# Fitting a nanobody to the ribonuclease P protein

A proline sits in a short loop between helices of the ribonuclease P protein component from Alphaproteobacteria, with hydrophobic side chains and charged groups close by. This was the patch that our starting nanobody covered. The structures and binding effects below all came from computation, so experiments might tell a different story.

Target sequence: MKRLKQRADFLAAAAGHRAPAGGFVLQARDRHEDGPVRVGFTCSKKVGNSVERNRVRRRLREVVRLSPPEAMRRGFDYVLIGRTTALQMPFDRLVEDFGRALRRVHASRPDPKSQSVNAGGTPNTTPHRGAK

Starting nanobody: QVQLQESGGGSVQPGGSLTLSCAASGYTGNLKVDGWFRQAPGKENEGVAAIYVLFEFETYADSVKGRFTISRDNAKDTVYLRMNSLKPEDTAIYYCASAGRYSRGSGDMDYWGQGTQVTVSS

Here is the predicted structure of the unmutated complex.
């Protein structure tokens, strides 16, 4: 698993699937390629000062580090956007929320508005081919 | 403080099915991971399946995917391993194990059962 670092990759993940949770929002983007899981961490500016934002990022990094590797899919980028509640939220609640958020972003639910468009695509363009 | 007791082992023909149970007693409220491990004669202990309780996520060894299902009944503090399409190479002593912290392997488990034999033969 690698860290997501480039601004363009964060922007692409923001156009993907989303699952809000109590302490963060989870974004997930299929890169349509074979490759490692990549994970990025950001905070809402409303979280507070740099110490508070660093604490939230540390807590969310630990949630991901402890998660089973199989819970995230190869070829995907994930972004966790920390919220103020993550400062004081019990750690086990962050863990539970992450498990639910992962299931939500990977649930096979047809969404009529997004089904014909991949991240970075336009209507009537050929979607990216699935990777194996 | 936590005691684990397996049951449901036995002998079965290839292609058969068996369900193992692991009843937990004592202070079980802090358990984070429940798993099944197996050891065939002359081989190292191998992870078979695990439930990461708070993540609500199950993992399986590649050799058992699609054939075995792990599940948990929280009301009974009991973990199950439903084994279908059994093969002779599934013959082993099966152990349940649990950890009070997030854990990835047998070396990280805090509590172990005594084991139950599963034999798959013609």
């Amino acid at each position: 698993m690698k860290r997501l670092k480039q601004r363009a990759d964060f922007l692409a993940a923001a156009a993907g699937h989303r699952a809000p949770a109590g302490g963060f929002v989870l974004q997930a983007r299929d890169r349509h390629e074979d490759g490692p899981v990549r994970v990025g961490f950001t905070c809402s500016k409303k979280v507070g000062n740099s110490v508070e934002r660093n604490r939230v990022r540390r807590r969310l990094r630990e949630v991901v580090r402890l998660s089973p590797p199989e819970a995230m899919r190869r070829g995907f980028d994930y972004v966790l956007i920390g919220r103020t509640t993550a400062l004081q939220m019990p750690f086990d609640r962050l863990v539970e929320d992450f498990g639910r958020a992962l299931r939500r972003v990977h649930a096979s639910r047809p969404d009529p508005k997004s089904q014909s468009v991949n991240a970075g695509g336009t209507p009537n363009t050929t979607p990216h081919r699935g990777a194996k | 403080q936590v005691q684990l007791q397996e049951s449901g082992g036995g002998s079965v023909q290839p292609g058969g099915s068996l369900t193992l149970s692991c009843a937990a007693s004592g202070y079980t409220g802090n358990l984070k991971v429940d798993g099944w491990f197996r050891q065939a004669p002359g081989k190292e202990n191998e992870g078979v399946a695990a439930i990461y309780v708070l993540f609500e996520f199950e993992t399986y060894a590649d050799s058992v995917k699609g054939r075995f299902t792990i599940s948990r009944d929280n009301a009974k503090d009991t973990v199950y391993l439903r084994m279908n399409s059994l093969k002779p190479e599934d013959t082993a002593i099966y152990y349940c194990a649990s950890a009070g912290r997030y854990s990835r392997g047998s070396g990280d488990m805090d509590y172990w059962g005594q084991g139950t034999q599963v034999t798959v033969s013609s």

Residues are numbered sequentially along each chain, not by an antibody scheme.

That proline is target P68, and the binder's CDR2 surrounded it with Y52, F55 and F57. Binder L54 lay against target D92 and E96, while binder K32 and E56 formed salt bridges with target D92 and R103, respectively. From CDR3, Y102 and R104 reached the area around target L66. A script chose the mutations, applying them each time to the best design so far.

## Y102->L

Y102->L was predicted to make the binder looser than the starting design. The CDR3 tyrosine had rested on target L66 and V95 and hydrogen-bonded to D92. Leucine kept the hydrophobic contacts but had no polar group to offer the aspartate. The pose shifted too, and binder E56 lost its backbone hydrogen bond to target R103. Tyrosine stayed.

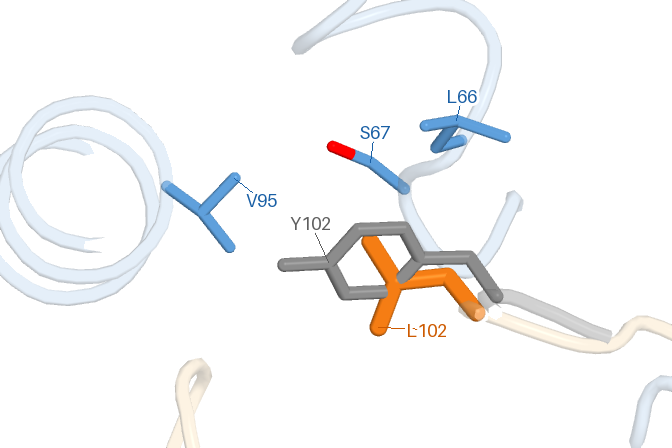
Y102->L near target L66, S67 and V95, with the old binder laid onto the new pose, the old side chain gray, the new one orange and target residues blue. Each close-up shows one of several predicted models, with close polar atoms joined by dashes; the text goes by what most predictions agree on, which may be fewer bonds.

## V53->I

The V53->I variant was expected to bind more strongly, and it became the best design so far. Neither side chain at this CDR2 position made steady contact with the target, and binder T59 actually lost its contact with target E70. The extra carbon may have helped support the loop, but the contacts did not explain the gain.

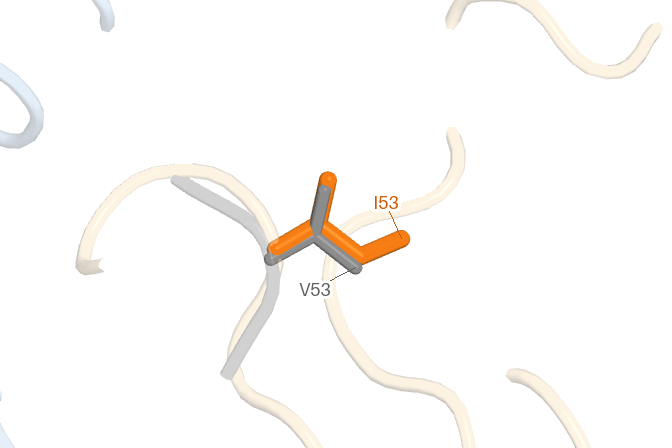
V53->I, with no target residue close enough to draw.

## F55->L

After F55->L, predicted binding was about as before. In a shifted pose, leucine gave up the ring's contact with target L66 but kept S67, P68, V95 and the backbone hydrogen bond to R103. A smaller hydrophobic side chain apparently served this CDR2 position about as well. The mutation was not carried forward.

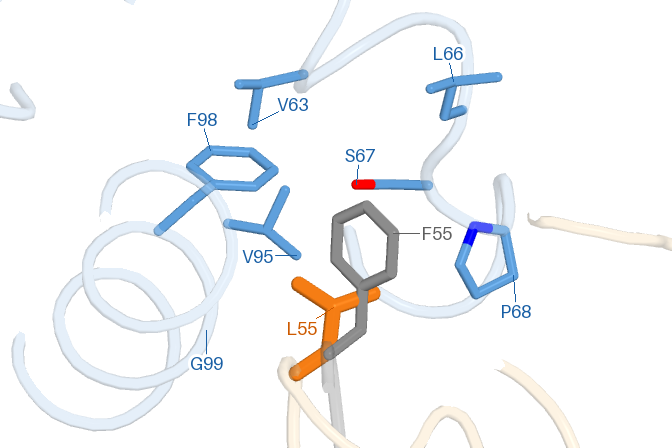
F55->L among target V63, L66, S67, P68, V95, F98 and G99.

## R104->P

With R104->P, modelled binding was better, and this design took the lead. The CDR3 arginine had touched target L66 and hydrogen-bonded to the backbone of R65 and S67. Proline made no steady contact, and as the pose shifted, binder K32 lost its salt bridge to target D92. Those losses cannot explain an improvement. One possibility is that proline, which restricts the backbone, held CDR3 in a useful shape.

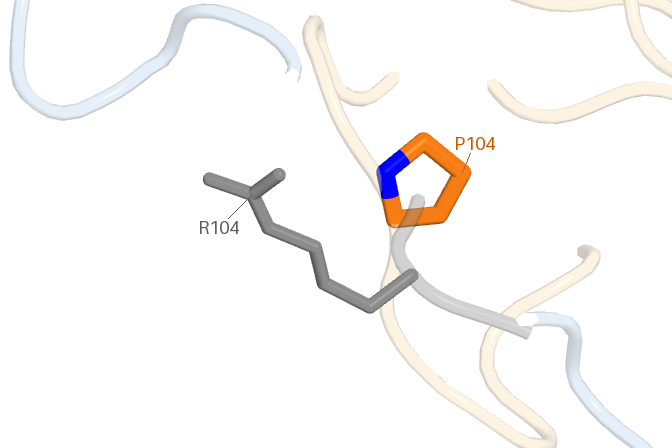
R104->P, with the old binder laid onto the new pose and no target residue near enough to show.

## L54->N

Our calculations indicated that L54->N strongly disfavored complex formation, so leucine was retained. It had lain across target D92, V95 and E96, along one helix. Asparagine kept only E96 and added a backbone hydrogen bond with target R100. The pose moved, restoring the salt bridge from binder K32, but binder F55 and E56 lost their backbone hydrogen bonds to target R103. Despite the acidic neighbors, this CDR2 position seemed to need a nonpolar side chain, probably to cover target V95.

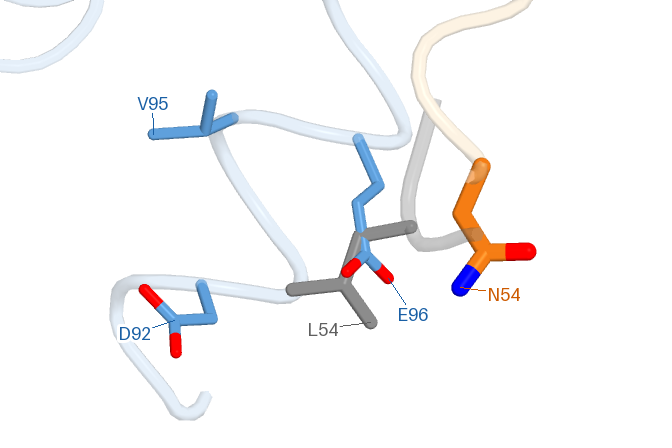
L54->N beside target D92, V95 and E96.

## S106->P

The prediction placed S106->P level with the best design so far, and it was not adopted. Neither serine nor proline steadily touched the target from this part of CDR3. The pose shifted and binder K32 regained its salt bridge to target D92, with no clear net benefit.

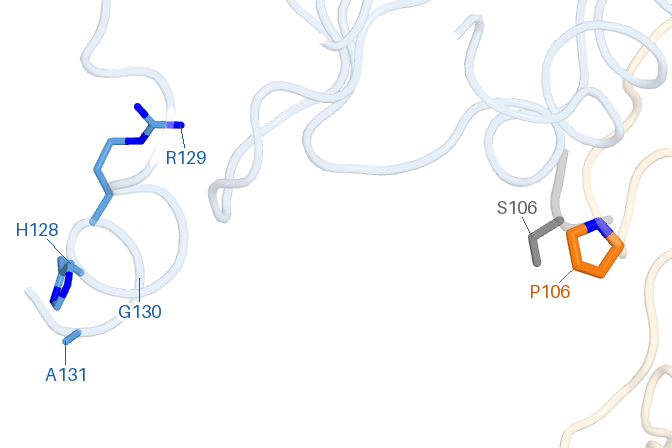
S106->P with target H128, R129, G130 and A131.

## Y102->F

Y102->F was predicted to loosen binding and was set aside. Phenylalanine is tyrosine without the hydroxyl, which made this an informative comparison. The ring still met target L66, F91 and V95, but lost both packing and the hydrogen bond with D92. The pose shifted, and the return of binder K32's salt bridge did not compensate. As with leucine, the missing hydroxyl was a likely cause.

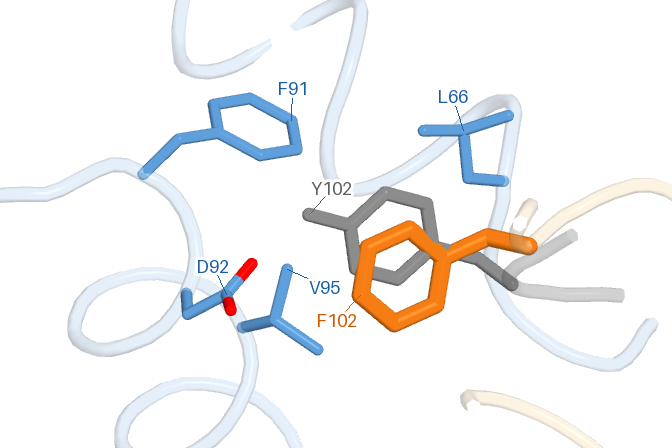
Y102->F against target L66, F91, D92 and V95.

## G107->P

The G107->P variant was expected to bind about as strongly as the best design so far, so glycine stayed. Neither residue at this CDR3 position held a steady contact. In the shifted pose, binder Y102 lost target F91 and D92, hydrogen bond included, while binder P104 reached target L66 and binder K32 paired with D92. The changes may have offset each other, suggesting that the tyrosine's hydrogen bond was not indispensable in every pose.

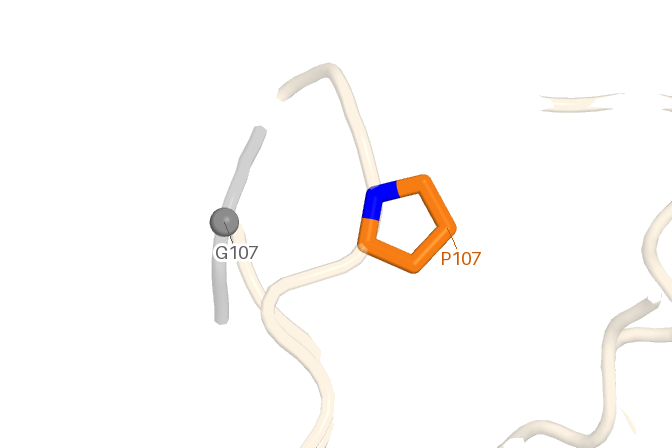
G107->P, with the old binder laid onto the new pose and no target residue within drawing range.

## T59->D/Y102->F/S103->H

After T59->D/Y102->F/S103->H, predicted binding was far weaker, and all three were dropped. No reliable pose emerged, leaving only the old contacts to reason from. Binder T59 had touched target E70, which an aspartate might repel. Binder S103 had only grazed target L66 through P69, where histidine might crowd the loop. Y102->F had already been unfavorable alone, but the larger drop could not be pinned on any one mutation.

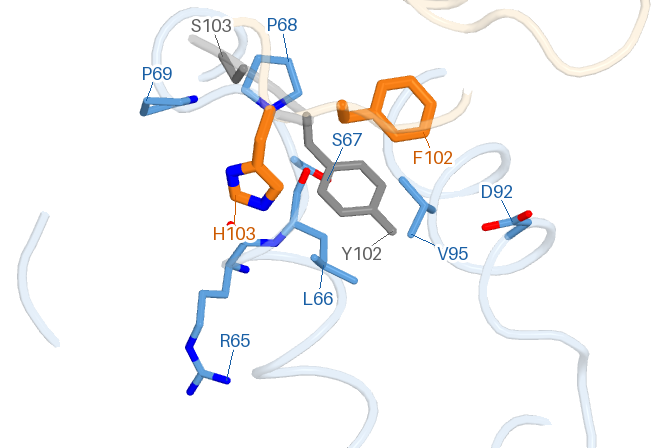
Y102->F/S103->H with target R65, L66, S67, P68, P69, D92 and V95.

## Y52->D/Y102->K/G107->N

With Y52->D/Y102->K/G107->N, modelled binding was much poorer, and the best design so far stood. The new contacts could not be read with confidence. Binder Y52 had covered target P68, Y102 had covered L66, F91, D92 and V95, and G107 had no steady partner. Putting charges on two largely nonpolar surfaces was plausibly costly, though the mutations were not tested separately.

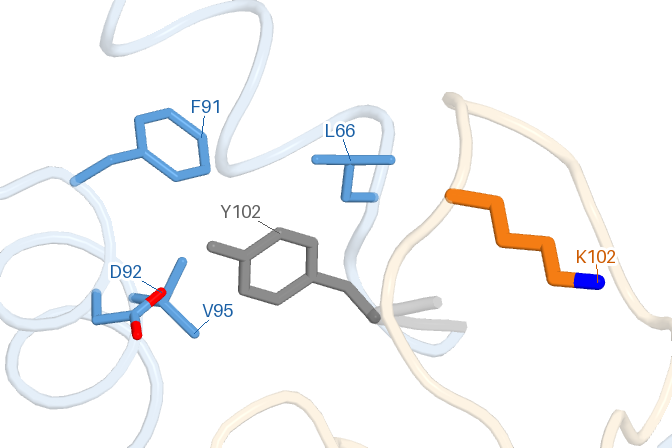
Y102->K near target L66, F91, D92 and V95, with the variant laid onto the earlier design's pose.

## K32->R

Our calculations indicated that K32->R disfavored the complex, and lysine was kept. This CDR1 residue had only brushed target D92. Arginine preserved the charge but found no steady contact, and the binder adopted a different pose. Its bulkier tip may have fitted poorly, although so faint an original contact explained little.

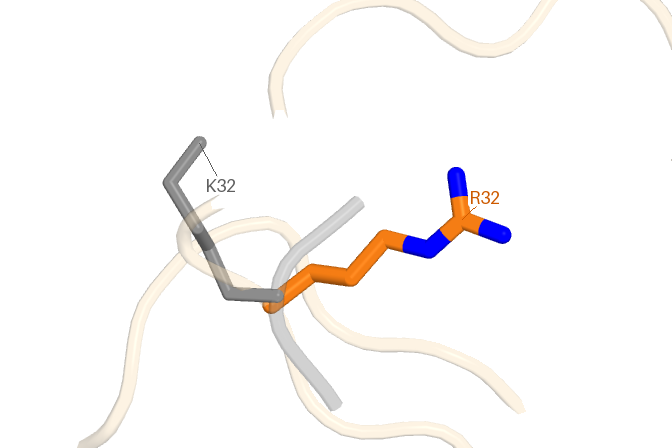
K32->R, with the old binder laid onto the new pose and no target residue close enough to appear.

## G29->S/F55->L/G100->N

The prediction placed G29->S/F55->L/G100->N above the best design so far, and all three were carried forward. Binder positions 29 in CDR1 and 100 in CDR3 had no steady target contact before or after. L55 left target L66 and S67 and gained G99, keeping P68, V95, F98 and the backbone hydrogen bond to R103. As the pose shifted, binder S103 settled on target L66 and binder K32 bridged to D92. F55->L alone had been neutral in an earlier design, and no single mutation could be credited here.

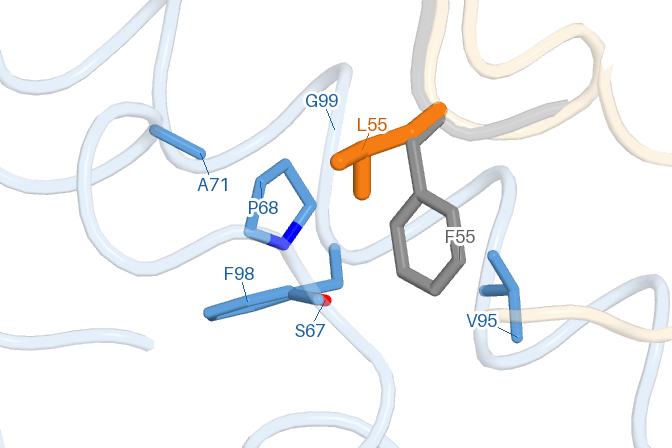
F55->L among target S67, P68, A71, V95, F98 and G99, with the old binder laid onto the new pose.

## K32->R

On this updated background, K32->R was again predicted to give a looser binder. This time lysine had a salt bridge with target D92 to lose. Arginine made no steady contact and the pose changed, suggesting once more that charge alone was not enough. Lysine remained.

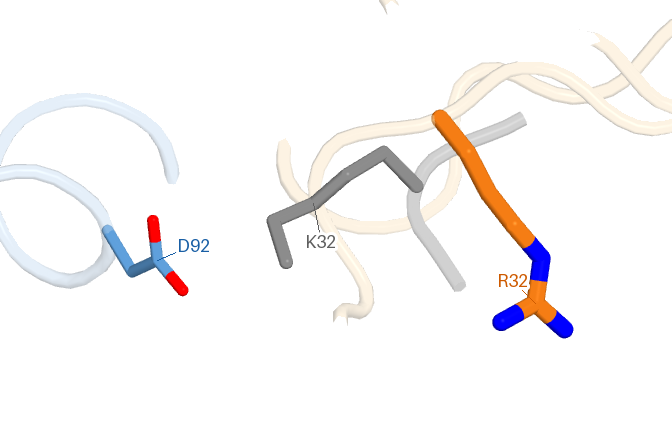
K32->R near target D92.

## Y102->F

The Y102->F variant of the updated design was expected to bind less strongly and was not kept. The ring held on to target L66, F91 and V95 but lost D92, while the shifted pose took binder S103 off target L66. This reinforced the case for the hydroxyl.

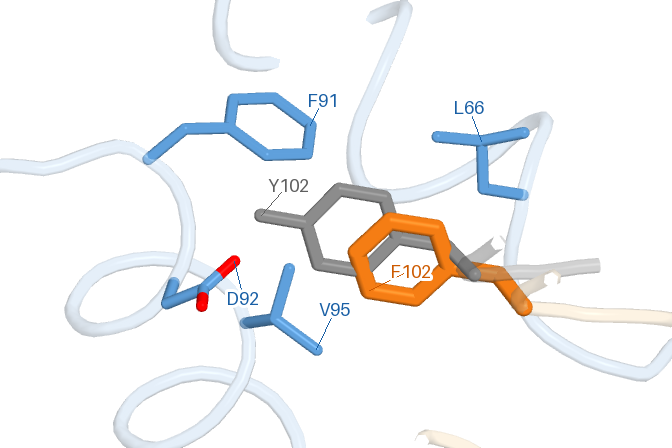
Y102->F beside target L66, F91, D92 and V95.

## A99->M

After A99->M, modelled binding was far looser, so alanine stayed. Neither residue at this CDR3 position steadily touched the target. Yet the pose shifted, binder Y102 stopped packing against target D92, and binder S103 left target L66. The much larger methionine may have disturbed the loop from within, though these changes hardly accounted for so large a drop.

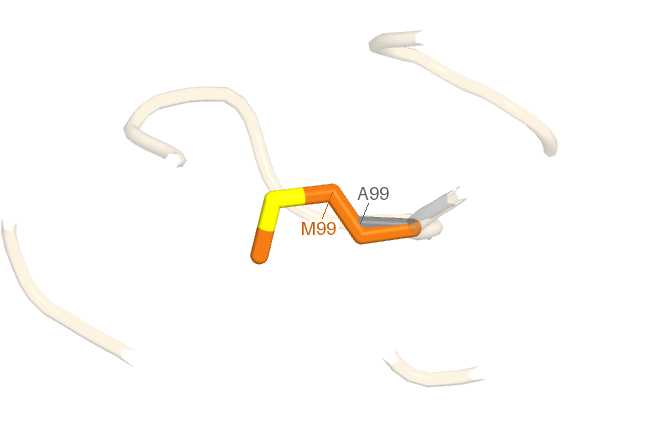
A99->M, with the old binder laid onto the new pose and no target residue near enough to draw.

## The resulting nanobody

The best design overall carried G29->S/V53->I/F55->L/G100->N/R104->P. It was predicted to bind far better than the start, with a confidently modelled interface.

Final sequence: QVQLQESGGGSVQPGGSLTLSCAASGYTSNLKVDGWFRQAPGKENEGVAAIYILLEFETYADSVKGRFTISRDNAKDTVYLRMNSLKPEDTAIYYCASANRYSPGSGDMDYWGQGTQVTVSS

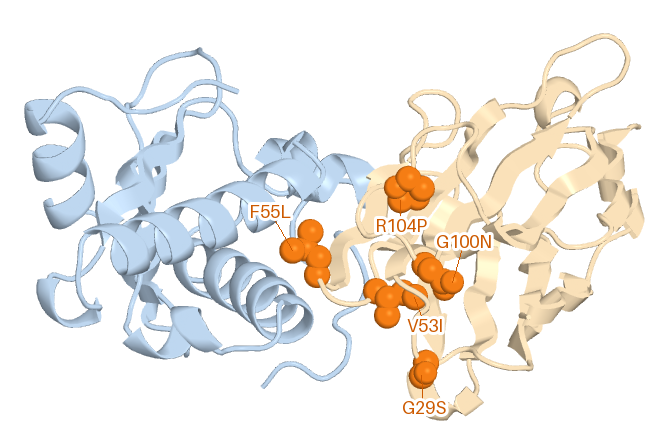
The whole final complex, with the target pale blue, the binder pale orange and side chains that differ from the start as orange spheres.

## What this target wants

The predictions favor hydrophobic cover from CDR2: leucine at binder position 54 over target V95, and leucine or phenylalanine at 55 between target P68 and V95. Binder Y52 and F57 also covered P68, and E56 paired with target R103, though none of these was tested alone. Around target D92, the predictions favor lysine at binder 32 and tyrosine at 102, whose ring covers target L66, F91 and V95 while its hydroxyl reaches the aspartate.

Away from direct contact, they favor isoleucine at binder 53, proline at 104 and a small residue at 99. They argue against asparagine at 54, arginine at 32, methionine at 99, losing the hydroxyl at 102, and the combination that put charges in place of both tyrosines at 52 and 102.